Reading a minibinder interface one replacement at a time

The target is a YgiT-family zinc finger/helix-turn-helix protein from Negativicutes, or possibly one domain of it: MDDKEKKYDVETGEELVRDVRPMTISYAGHQMTFSMPGWYPKDNDEGTFTDDDMKVYDKALNQLKAESEHLLKPMEIRAIRKKLKLTQVQAGTILGGGKKAFQKYESDEILPSRAISNLLRVLAVQPSLLQTIM

The starting design is a minibinder of 90 residues: LPYLPPLLEAGKGSGLSEDELRDLAISFDAVIARLLKNQDIDDPDDQRRLSEQLYKELEEFIKKFPKATDEDARIFAQTKAPKAVQKFAQ

A model of the two together, with the target as the first chain:
């Protein structure tokens, strides 16, 4: 094991190990527990986190928000966009949010609005309705 | 940078330079902004109160551990800020 895999907590002096442990997060009265990578002490789950670790945290929180507000998930948005035969730029231009919006929805960088999620649900049921907003 | 002056004061006994403390404040402001957005905390008074709380915690860390590096301070901030914002949002 090299020196990069050994860390000590500045506050406690405890040795930290690289691990993945459960973390519970909350949004709007809802909770989820997910697997959080980090540097953890042996005897508790009070870990420390790098920027890359926090990307995992951010994605979990986006998932919780999307579930709590019944928003479409990145893969669902991608599937509906492909069903409509639209590029990401076309989808953002026609359906709203701008040219970069669907790239960001599908990479889980930002969440869609409730309105865009509902519009995509309607169009997924009857794609011919796309003609009414073009 | 509205929280920089107290941070500079807190760091006077530490090994962190003024430039390092400024870079830390820029980084921490970005972390706080992202967390506030992710929890939809839009009220300016709530944003200010949370920011002040988080900076007070960072200042206390720097005073308690004056030999901490800028990396140590960034890790502390990244670890504590999500917990504080989560607790506030409950």
């Amino acid at each position: 094991m090299d020196d990069k895999e050994k860390k000590y907590d500045v506050e406690t002096g405890e040795e930290l190990v690289r691990d993945v442990r459960p973390m519970t997060i909350s949004y709007a009265g809802h909770q989820m527990t997910f697997s959080m990578p980090g540097w953890y002490p042996k005897d508790n789950d009070e870990g420390t986190f790098t920027d890359d670790d926090m990307k995992v945290y951010d994605k979990a929180l986006n998932q919780l928000k999307a579930e709590s507000e019944h928003l479409l998930k990145p893969m669902e948005i991608r599937a509906i966009r492909k069903k409509l035969k639209l590029t990401q730029v076309q989808a953002g231009t026609i359906l709203g949010g701008g040219k970069k919006a669907f790239q960001k929805y599908e990479s889980d960088e930002i969440l869609p609005s409730r309105a865009i999620s509902n519009l995509l649900r309607v169009l997924a049921v009857q794609p011919s309705l796309l003609q009414t907003i073009m | 940078l509205p929280y920089l002056p107290p941070l500079l004061e807190a760091g006077k006994g530490s090994g962190l330079s003024e430039d390092e403390l400024r870079d830390l404040a820029i980084s921490f402001d970005a972390v706080i902004a992202r967390l506030l957005k992710n929890q939809d905390i839009d009220d300016p008074d709530d944003q200010r109160r949370l920011s002040e709380q988080l900076y007070k915690e960072l200042e206390e860390f720097i005073k308690k551990f004056p030999k901490a590096t800028d990396e140590d301070a960034r890790i502390f901030a990244q670890t504590k800020a999500p917990k504080a914002v989560q607790k506030f949002a409950q």

The site on the target combines a helical face running from Asp51 to Glu69, a strand from Met23 to Tyr27, and loops carrying Val10, Glu11 and Glu46 to Thr50. The binder meets it mainly with its second and fourth helices, joined by the end of its third helix and nearby loops. Every structure here, and every gain, loss or tie, is estimated by computation rather than measured. All replacements are in the binder, and each variant is made from the best design so far and compared with it.

Q: What does p.Gln53Ala do in the binder's third helix?

A: It is predicted to boost binding, and it is carried forward. Neither glutamine nor alanine makes a lasting contact with the target here, and elsewhere binder Gln86 loses a hydrogen bond to target Tyr57, so the contacts do not explain the gain. Alanine favors helices and may steady the binder's own fold.

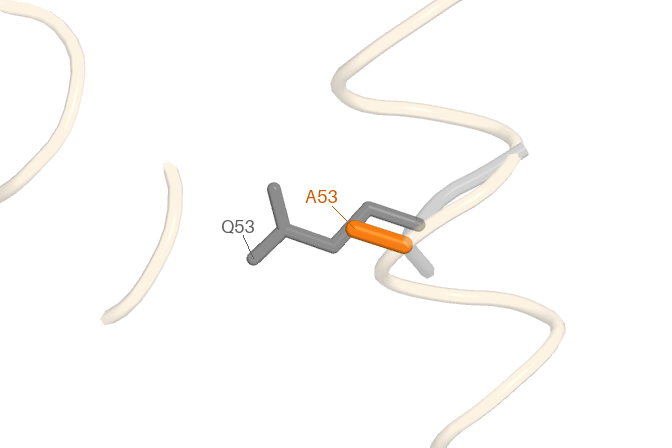
Close-up of p.Gln53Ala, with the old side chain gray and the new one orange; target residues, blue in these views, are too distant to appear here. Dashes in these pictures mark polar contacts in a single prediction; the description keeps to bonds found in a majority of the models.

Q: How does p.Gln90Tyr fare at the binder's C-terminus?

A: Predicted affinity is much lower, so Gln90 stays. The glutamine forms a hydrogen bond with Ser26 on the target's strand, whereas the tyrosine variant cannot be placed reliably on the target. Tyrosine can also form hydrogen bonds, but its large, rigid ring may fit poorly where a flexible amide sits.

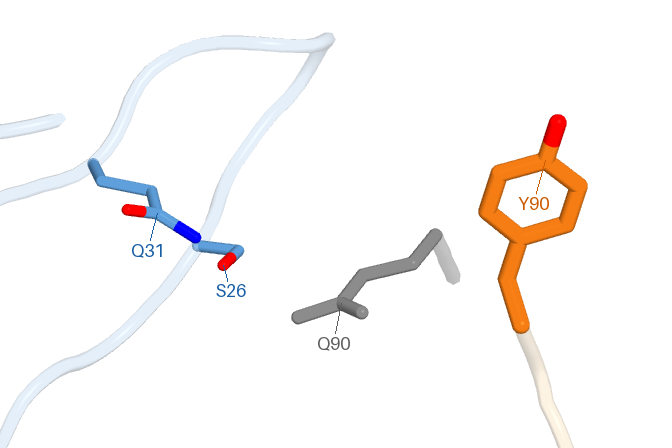
Close-up of p.Gln90Tyr with target Ser26 and Gln31.

Q: In the second helix, what follows from p.Arg34Gln?

A: The modelled interaction gets far weaker, and the variant is dropped. Arg34 forms a salt bridge with Asp58 on the target's helix, and with glutamine no dependable arrangement of the complex emerges. Glutamine is shorter and uncharged, which suggests that this acidic spot needs the reach or the positive charge of arginine, perhaps both.

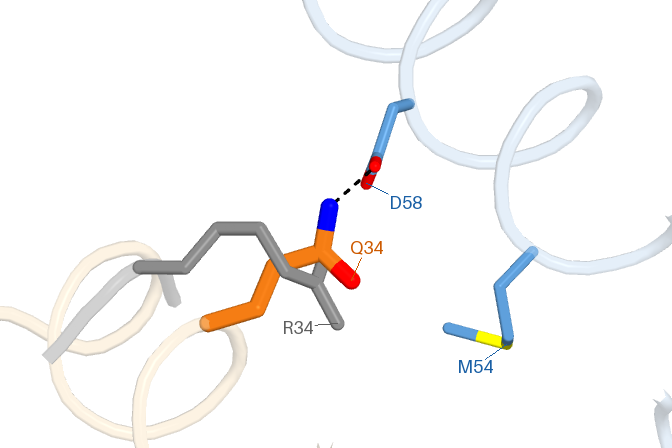
Close-up of p.Arg34Gln with target Met54 and Asp58.

Q: What about p.Phe65Ala, in the loop after the third helix?

A: This variant comes out behind in the prediction and is set aside. The phenylalanine ring rests against target Val10 and Glu11, while the alanine variant's position on the target is uncertain. A lone methyl group is probably too small to reach that target loop.

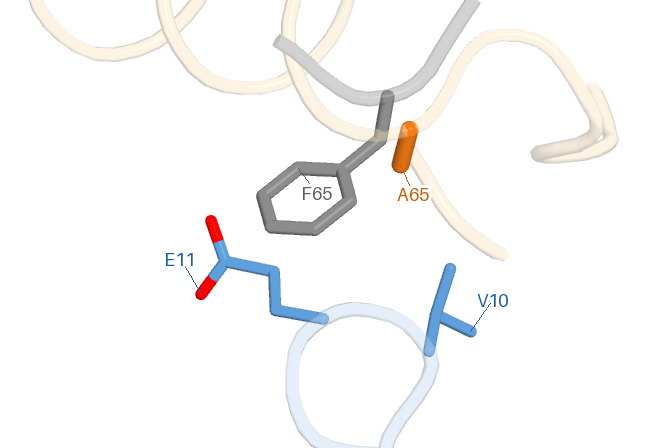
Close-up of p.Phe65Ala with target Val10 and Glu11.

Q: What is the effect of p.Asn38Gln, one turn along the helix from binder Arg34?

A: The variant is expected to be a stronger binder and becomes the best design so far. Asn38 simply lies against target Leu61. Gln38 keeps that contact and adds a hydrogen bond to target Asp58, along with a backbone-mediated one to target Lys65. The extra methylene plausibly helps the amide reach the aspartate in this design.

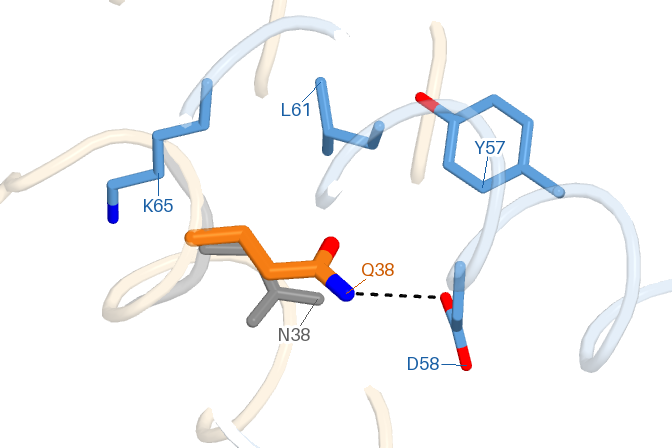
Close-up of p.Asn38Gln with target Tyr57, Asp58, Leu61 and Lys65.

Q: Staying at that position, where does p.Gln38Asp lead?

A: It is predicted to diminish binding sharply, and Gln38 is retained. The glutamine's links to target Asp58, Leu61 and Lys65 give way to a complex that cannot be modelled with confidence. Asparagine, about the same size as aspartate, works here in the starting design, so charge is the likelier cause. A carboxylate would be repelled by target Asp58 and poorly suited to the nonpolar Leu61.

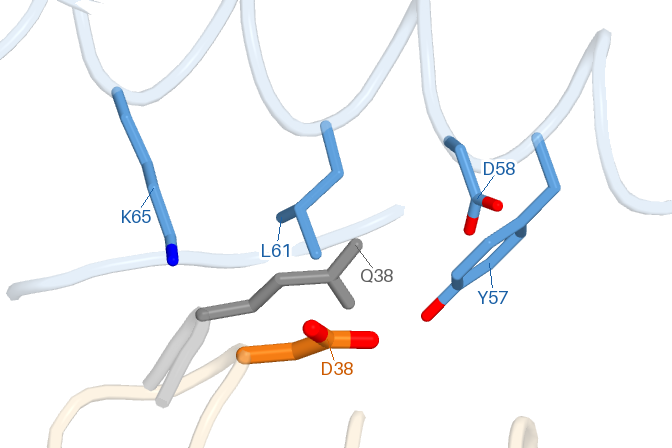
Close-up of p.Gln38Asp with target Tyr57, Asp58, Leu61 and Lys65.

Q: Back in the binder loop, how does p.Phe65Asn compare?

A: Predicted affinity is essentially unchanged, and Phe65 remains. Asparagine still touches target Val10 but no longer Glu11, and binder Ile75 loses its contact with target Thr48. Set beside the alanine result, this suggests that the position needs enough side chain to reach Val10, though that side chain need not be aromatic or even nonpolar.

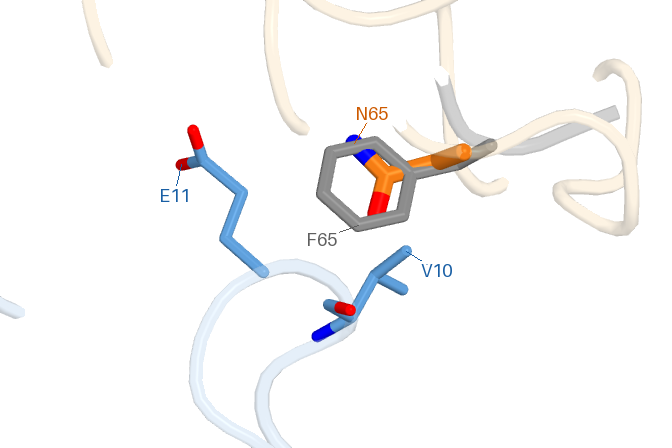
Close-up of p.Phe65Asn with target Val10 and Glu11.

Q: What happens with p.Gln86Met in the fourth helix?

A: The variant falls far behind in the prediction and is discarded. Gln86 fits against target Ile25 and Ser26 and forms a hydrogen bond with the backbone of Ser26. With methionine, the model finds no trustworthy binding position. The two side chains are similar in length, so the missing amide is the likely cause, since an exposed strand backbone is best met by a polar partner.

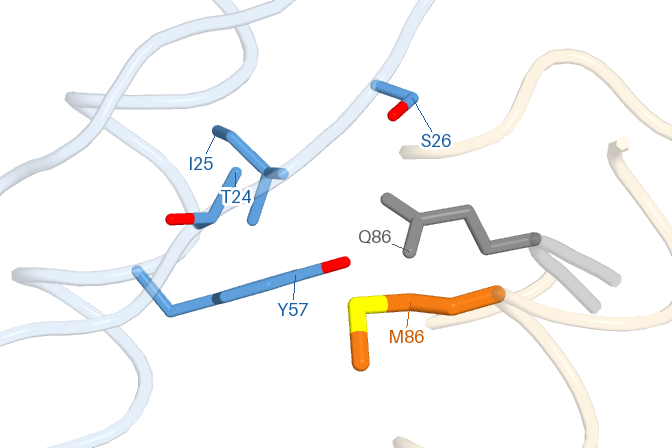
Close-up of p.Gln86Met with target Thr24, Ile25, Ser26 and Tyr57.

Q: And p.Gly11Ala, in the binder's first helix?

A: The modelled interaction stays about as strong, so Gly11 is kept. Neither residue engages the target in a sustained way. Alanine generally suits a helix better than glycine does, but a substitution that favors a helix evidently does not guarantee better predicted binding.

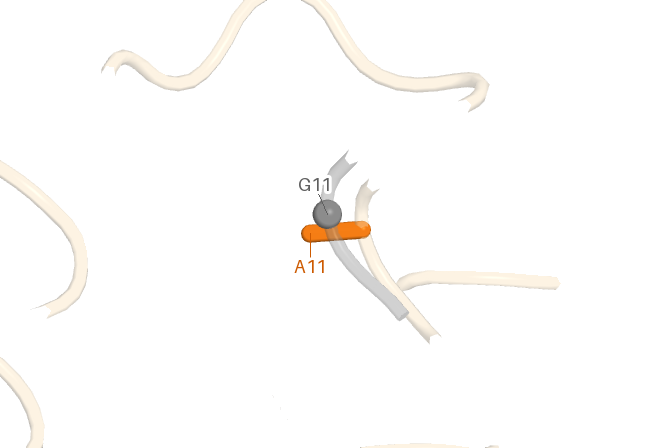
Close-up of p.Gly11Ala, with no target residue near enough to be drawn.

Q: Returning to the C-terminus, what does p.Gln90His bring?

A: This is expected to be a much weaker binder, and it is not adopted. In the best design so far, Gln90 only grazes target Ser26, yet the histidine variant has no reliable placement. So slight a contact does not explain so large a loss. Both rings tried here fare poorly, which may mean that this end of the binder has little room for a rigid side chain.

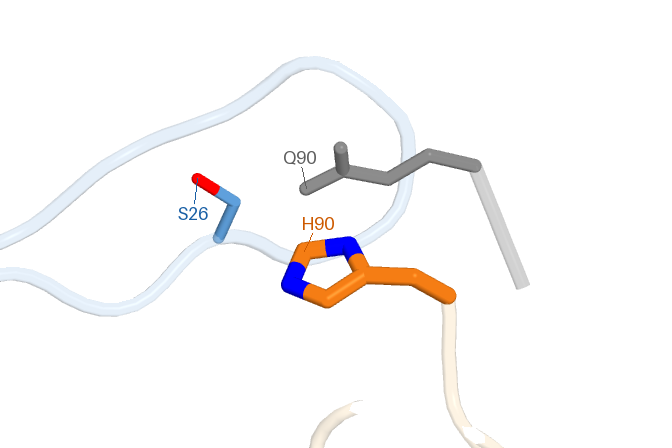
Close-up of p.Gln90His with target Ser26.

Q: How does the prediction respond to p.Asp72Ser, early in the fourth helix?

A: Predicted affinity drops steeply, and Asp72 stays. The aspartate sits against target Val10, and with serine the binder's location becomes uncertain. Valine offers no charge to pair with, so serine may simply be too short. The carboxylate might also support the binder's own structure, as acidic residues often do near the start of a helix.

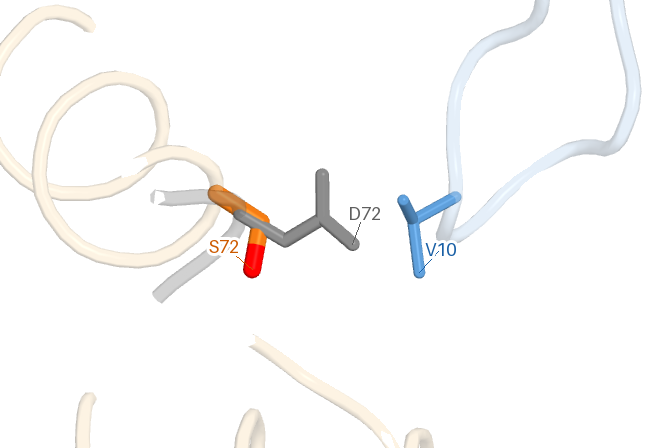
Close-up of p.Asp72Ser with target Val10, the variant being laid onto the earlier design's pose.

Q: Further along the same helix, what comes of p.Pro82Met?

A: The modelled interaction gets stronger, and the replacement is carried forward. At this stage Pro82 touches only target Tyr57, whereas methionine extends across target Met23, Phe49, Met54 and Tyr57. A long, flexible, nonpolar side chain suits such a hydrophobic patch, and removing proline may also ease the helix.

The surroundings adjust as well. Binder Lys83 gains a hydrogen bond to the backbone of target Gly47, and binder Gln86 settles against target Tyr57. Meanwhile binder Asp40 loses its salt bridge with target Lys65, and binder Ile75 its contact with target Thr48.

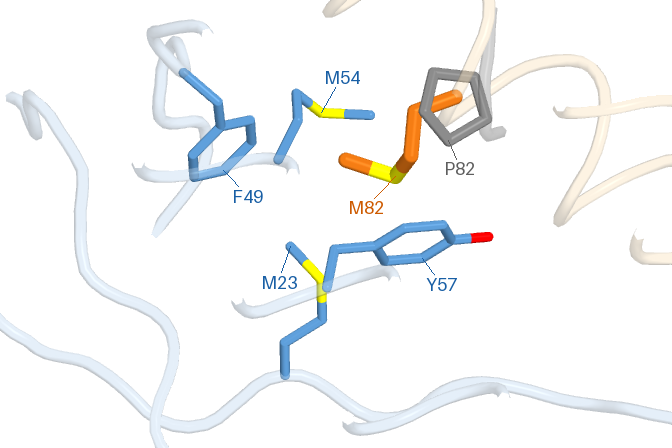
Close-up of p.Pro82Met with target Met23, Phe49, Met54 and Tyr57.

Q: With Met82 in place, what does the reversion p.Gln38Asn do?

A: The two designs come out roughly level in the prediction, and Gln38 is kept. Asparagine preserves the backbone-mediated hydrogen bond to target Lys65 but gives up target Asp58 and Leu61, and the binder's neighboring Gln39 moves against Leu61 instead. That compensation, or the added packing from Met82, may be why glutamine's earlier advantage disappears. The value of a replacement can depend on the design around it.

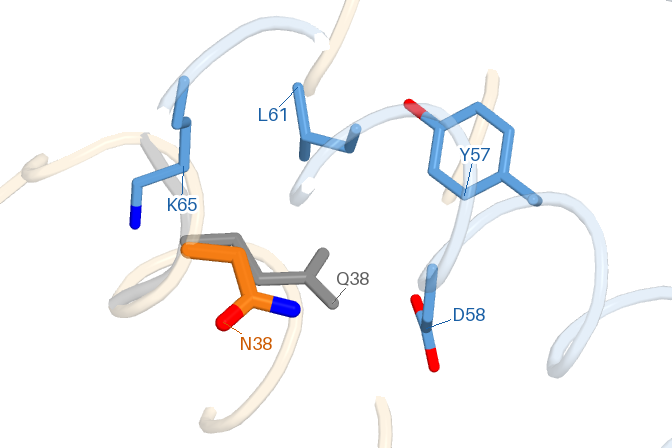
Close-up of p.Gln38Asn with target Tyr57, Asp58, Leu61 and Lys65.

Q: What is the outcome of p.Asp72Glu?

A: Predicted binding holds about steady, so Asp72 remains. Glutamate lies against target Val10 just as aspartate does. Both acids work where serine does not, which fits a need for either negative charge or sufficient size, without telling us which.

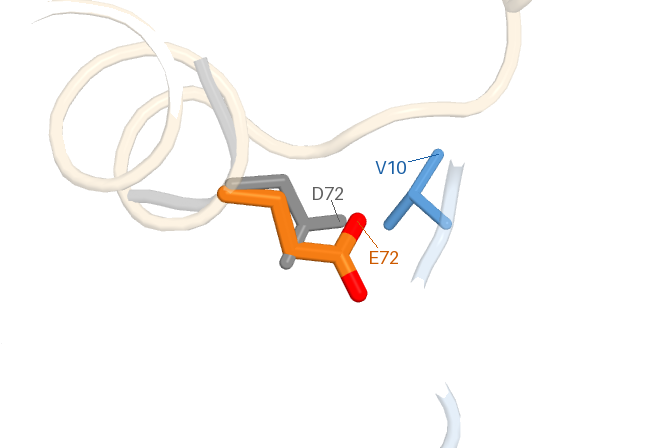
Close-up of p.Asp72Glu with target Val10.

Q: In the second helix, how does p.Val31Thr turn out?

A: It is expected to bind about equally well, and Val31 is retained. Neither side chain has a persistent contact with the target. Threonine keeps valine's branched shape while exchanging a methyl for a hydroxyl, a change the interface apparently does not feel.

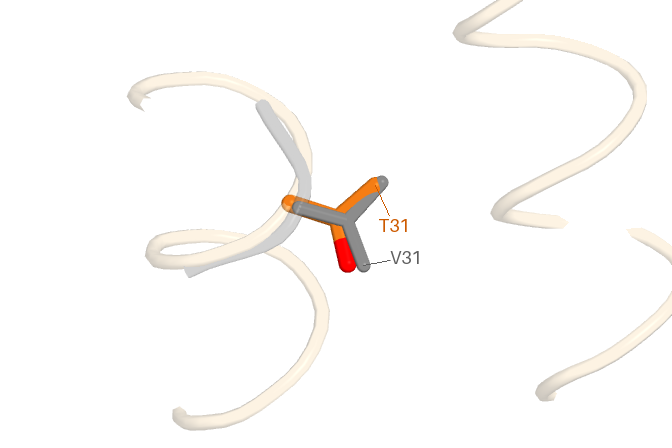
Close-up of p.Val31Thr, with no target residue within drawing range.

Q: What does p.Lys83Arg do, next to binder Met82?

A: Predicted affinity is much the same, and Lys83 stays. Both residues form a salt bridge with target Glu46 and a hydrogen bond with the backbone of target Gly47. Arginine also presses against Glu46, to no clear benefit. A long, positively charged side chain of either kind seems to satisfy this acidic loop.

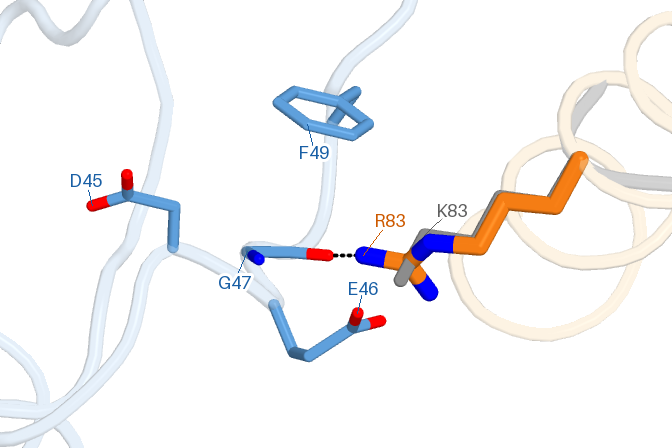
Close-up of p.Lys83Arg with target Asp45, Glu46, Gly47 and Phe49.

Q: How does p.Phe65Ile perform in the binder loop?

A: It ties, more or less, in the prediction, and Phe65 is kept. Isoleucine covers target Val10 and Glu11 as the ring does, although binder Asp72 loses touch with Val10. Phenylalanine, asparagine and isoleucine all reach Val10 and all serve, so adequate size appears to matter more here than a particular chemistry.

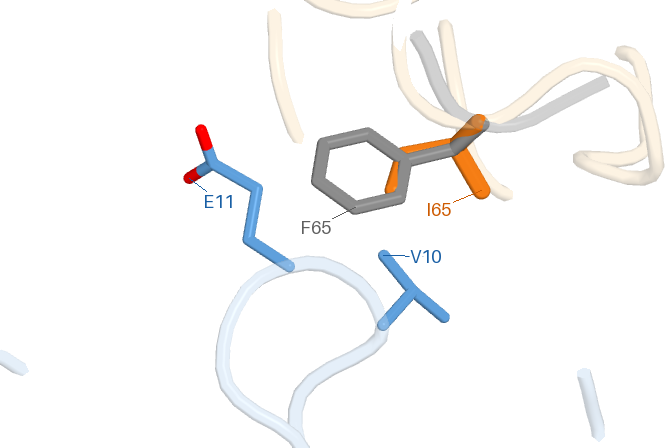
Close-up of p.Phe65Ile with target Val10 and Glu11.

The best design overall carries p.Asn38Gln + p.Gln53Ala + p.Pro82Met. It comes out far ahead of the starting design in the prediction, and its interface is modelled with confidence.

Its sequence is: LPYLPPLLEAGKGSGLSEDELRDLAISFDAVIARLLKQQDIDDPDDQRRLSEALYKELEEFIKKFPKATDEDARIFAQTKAMKAVQKFAQ

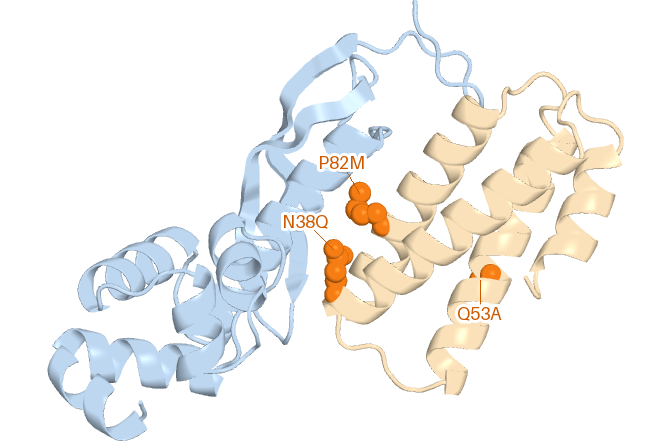
The whole final complex, with the target pale blue, the binder pale orange and the side chains that differ from the start shown as orange spheres.

Q: What, then, does this target want from a binder?

A: The predictions favor a nonpolar center surrounded by well-matched polar groups. At binder position 82, they favor methionine over proline, reaching into the patch formed by target Met23, Phe49, Met54 and Tyr57. Around it, they favor arginine at 34 for target Asp58, lysine or arginine at 83 for target Glu46, and glutamine at 86 for the backbone of target Ser26. Position 38, by the target's helix, does best with a neutral amide. Near target Val10, position 65 appears to need more than a methyl group, and position 72 accepts either acid. Away from the interface, alanine is favored over glutamine at 53.

Other contacts in the final model go untested by replacement. Binder Gln39 and Asp40 meet the target's strand, Phe61 and Phe76 meet the loop bearing Glu11, and Arg74, Ile75, Gln78 and Thr79 line the target from Thr48 to Met54.

The predictions argue against a negative charge at binder position 38, the loss of arginine at 34 or of the amide at 86, side chains as small as alanine at 65 or serine at 72, and an aromatic ring at 90.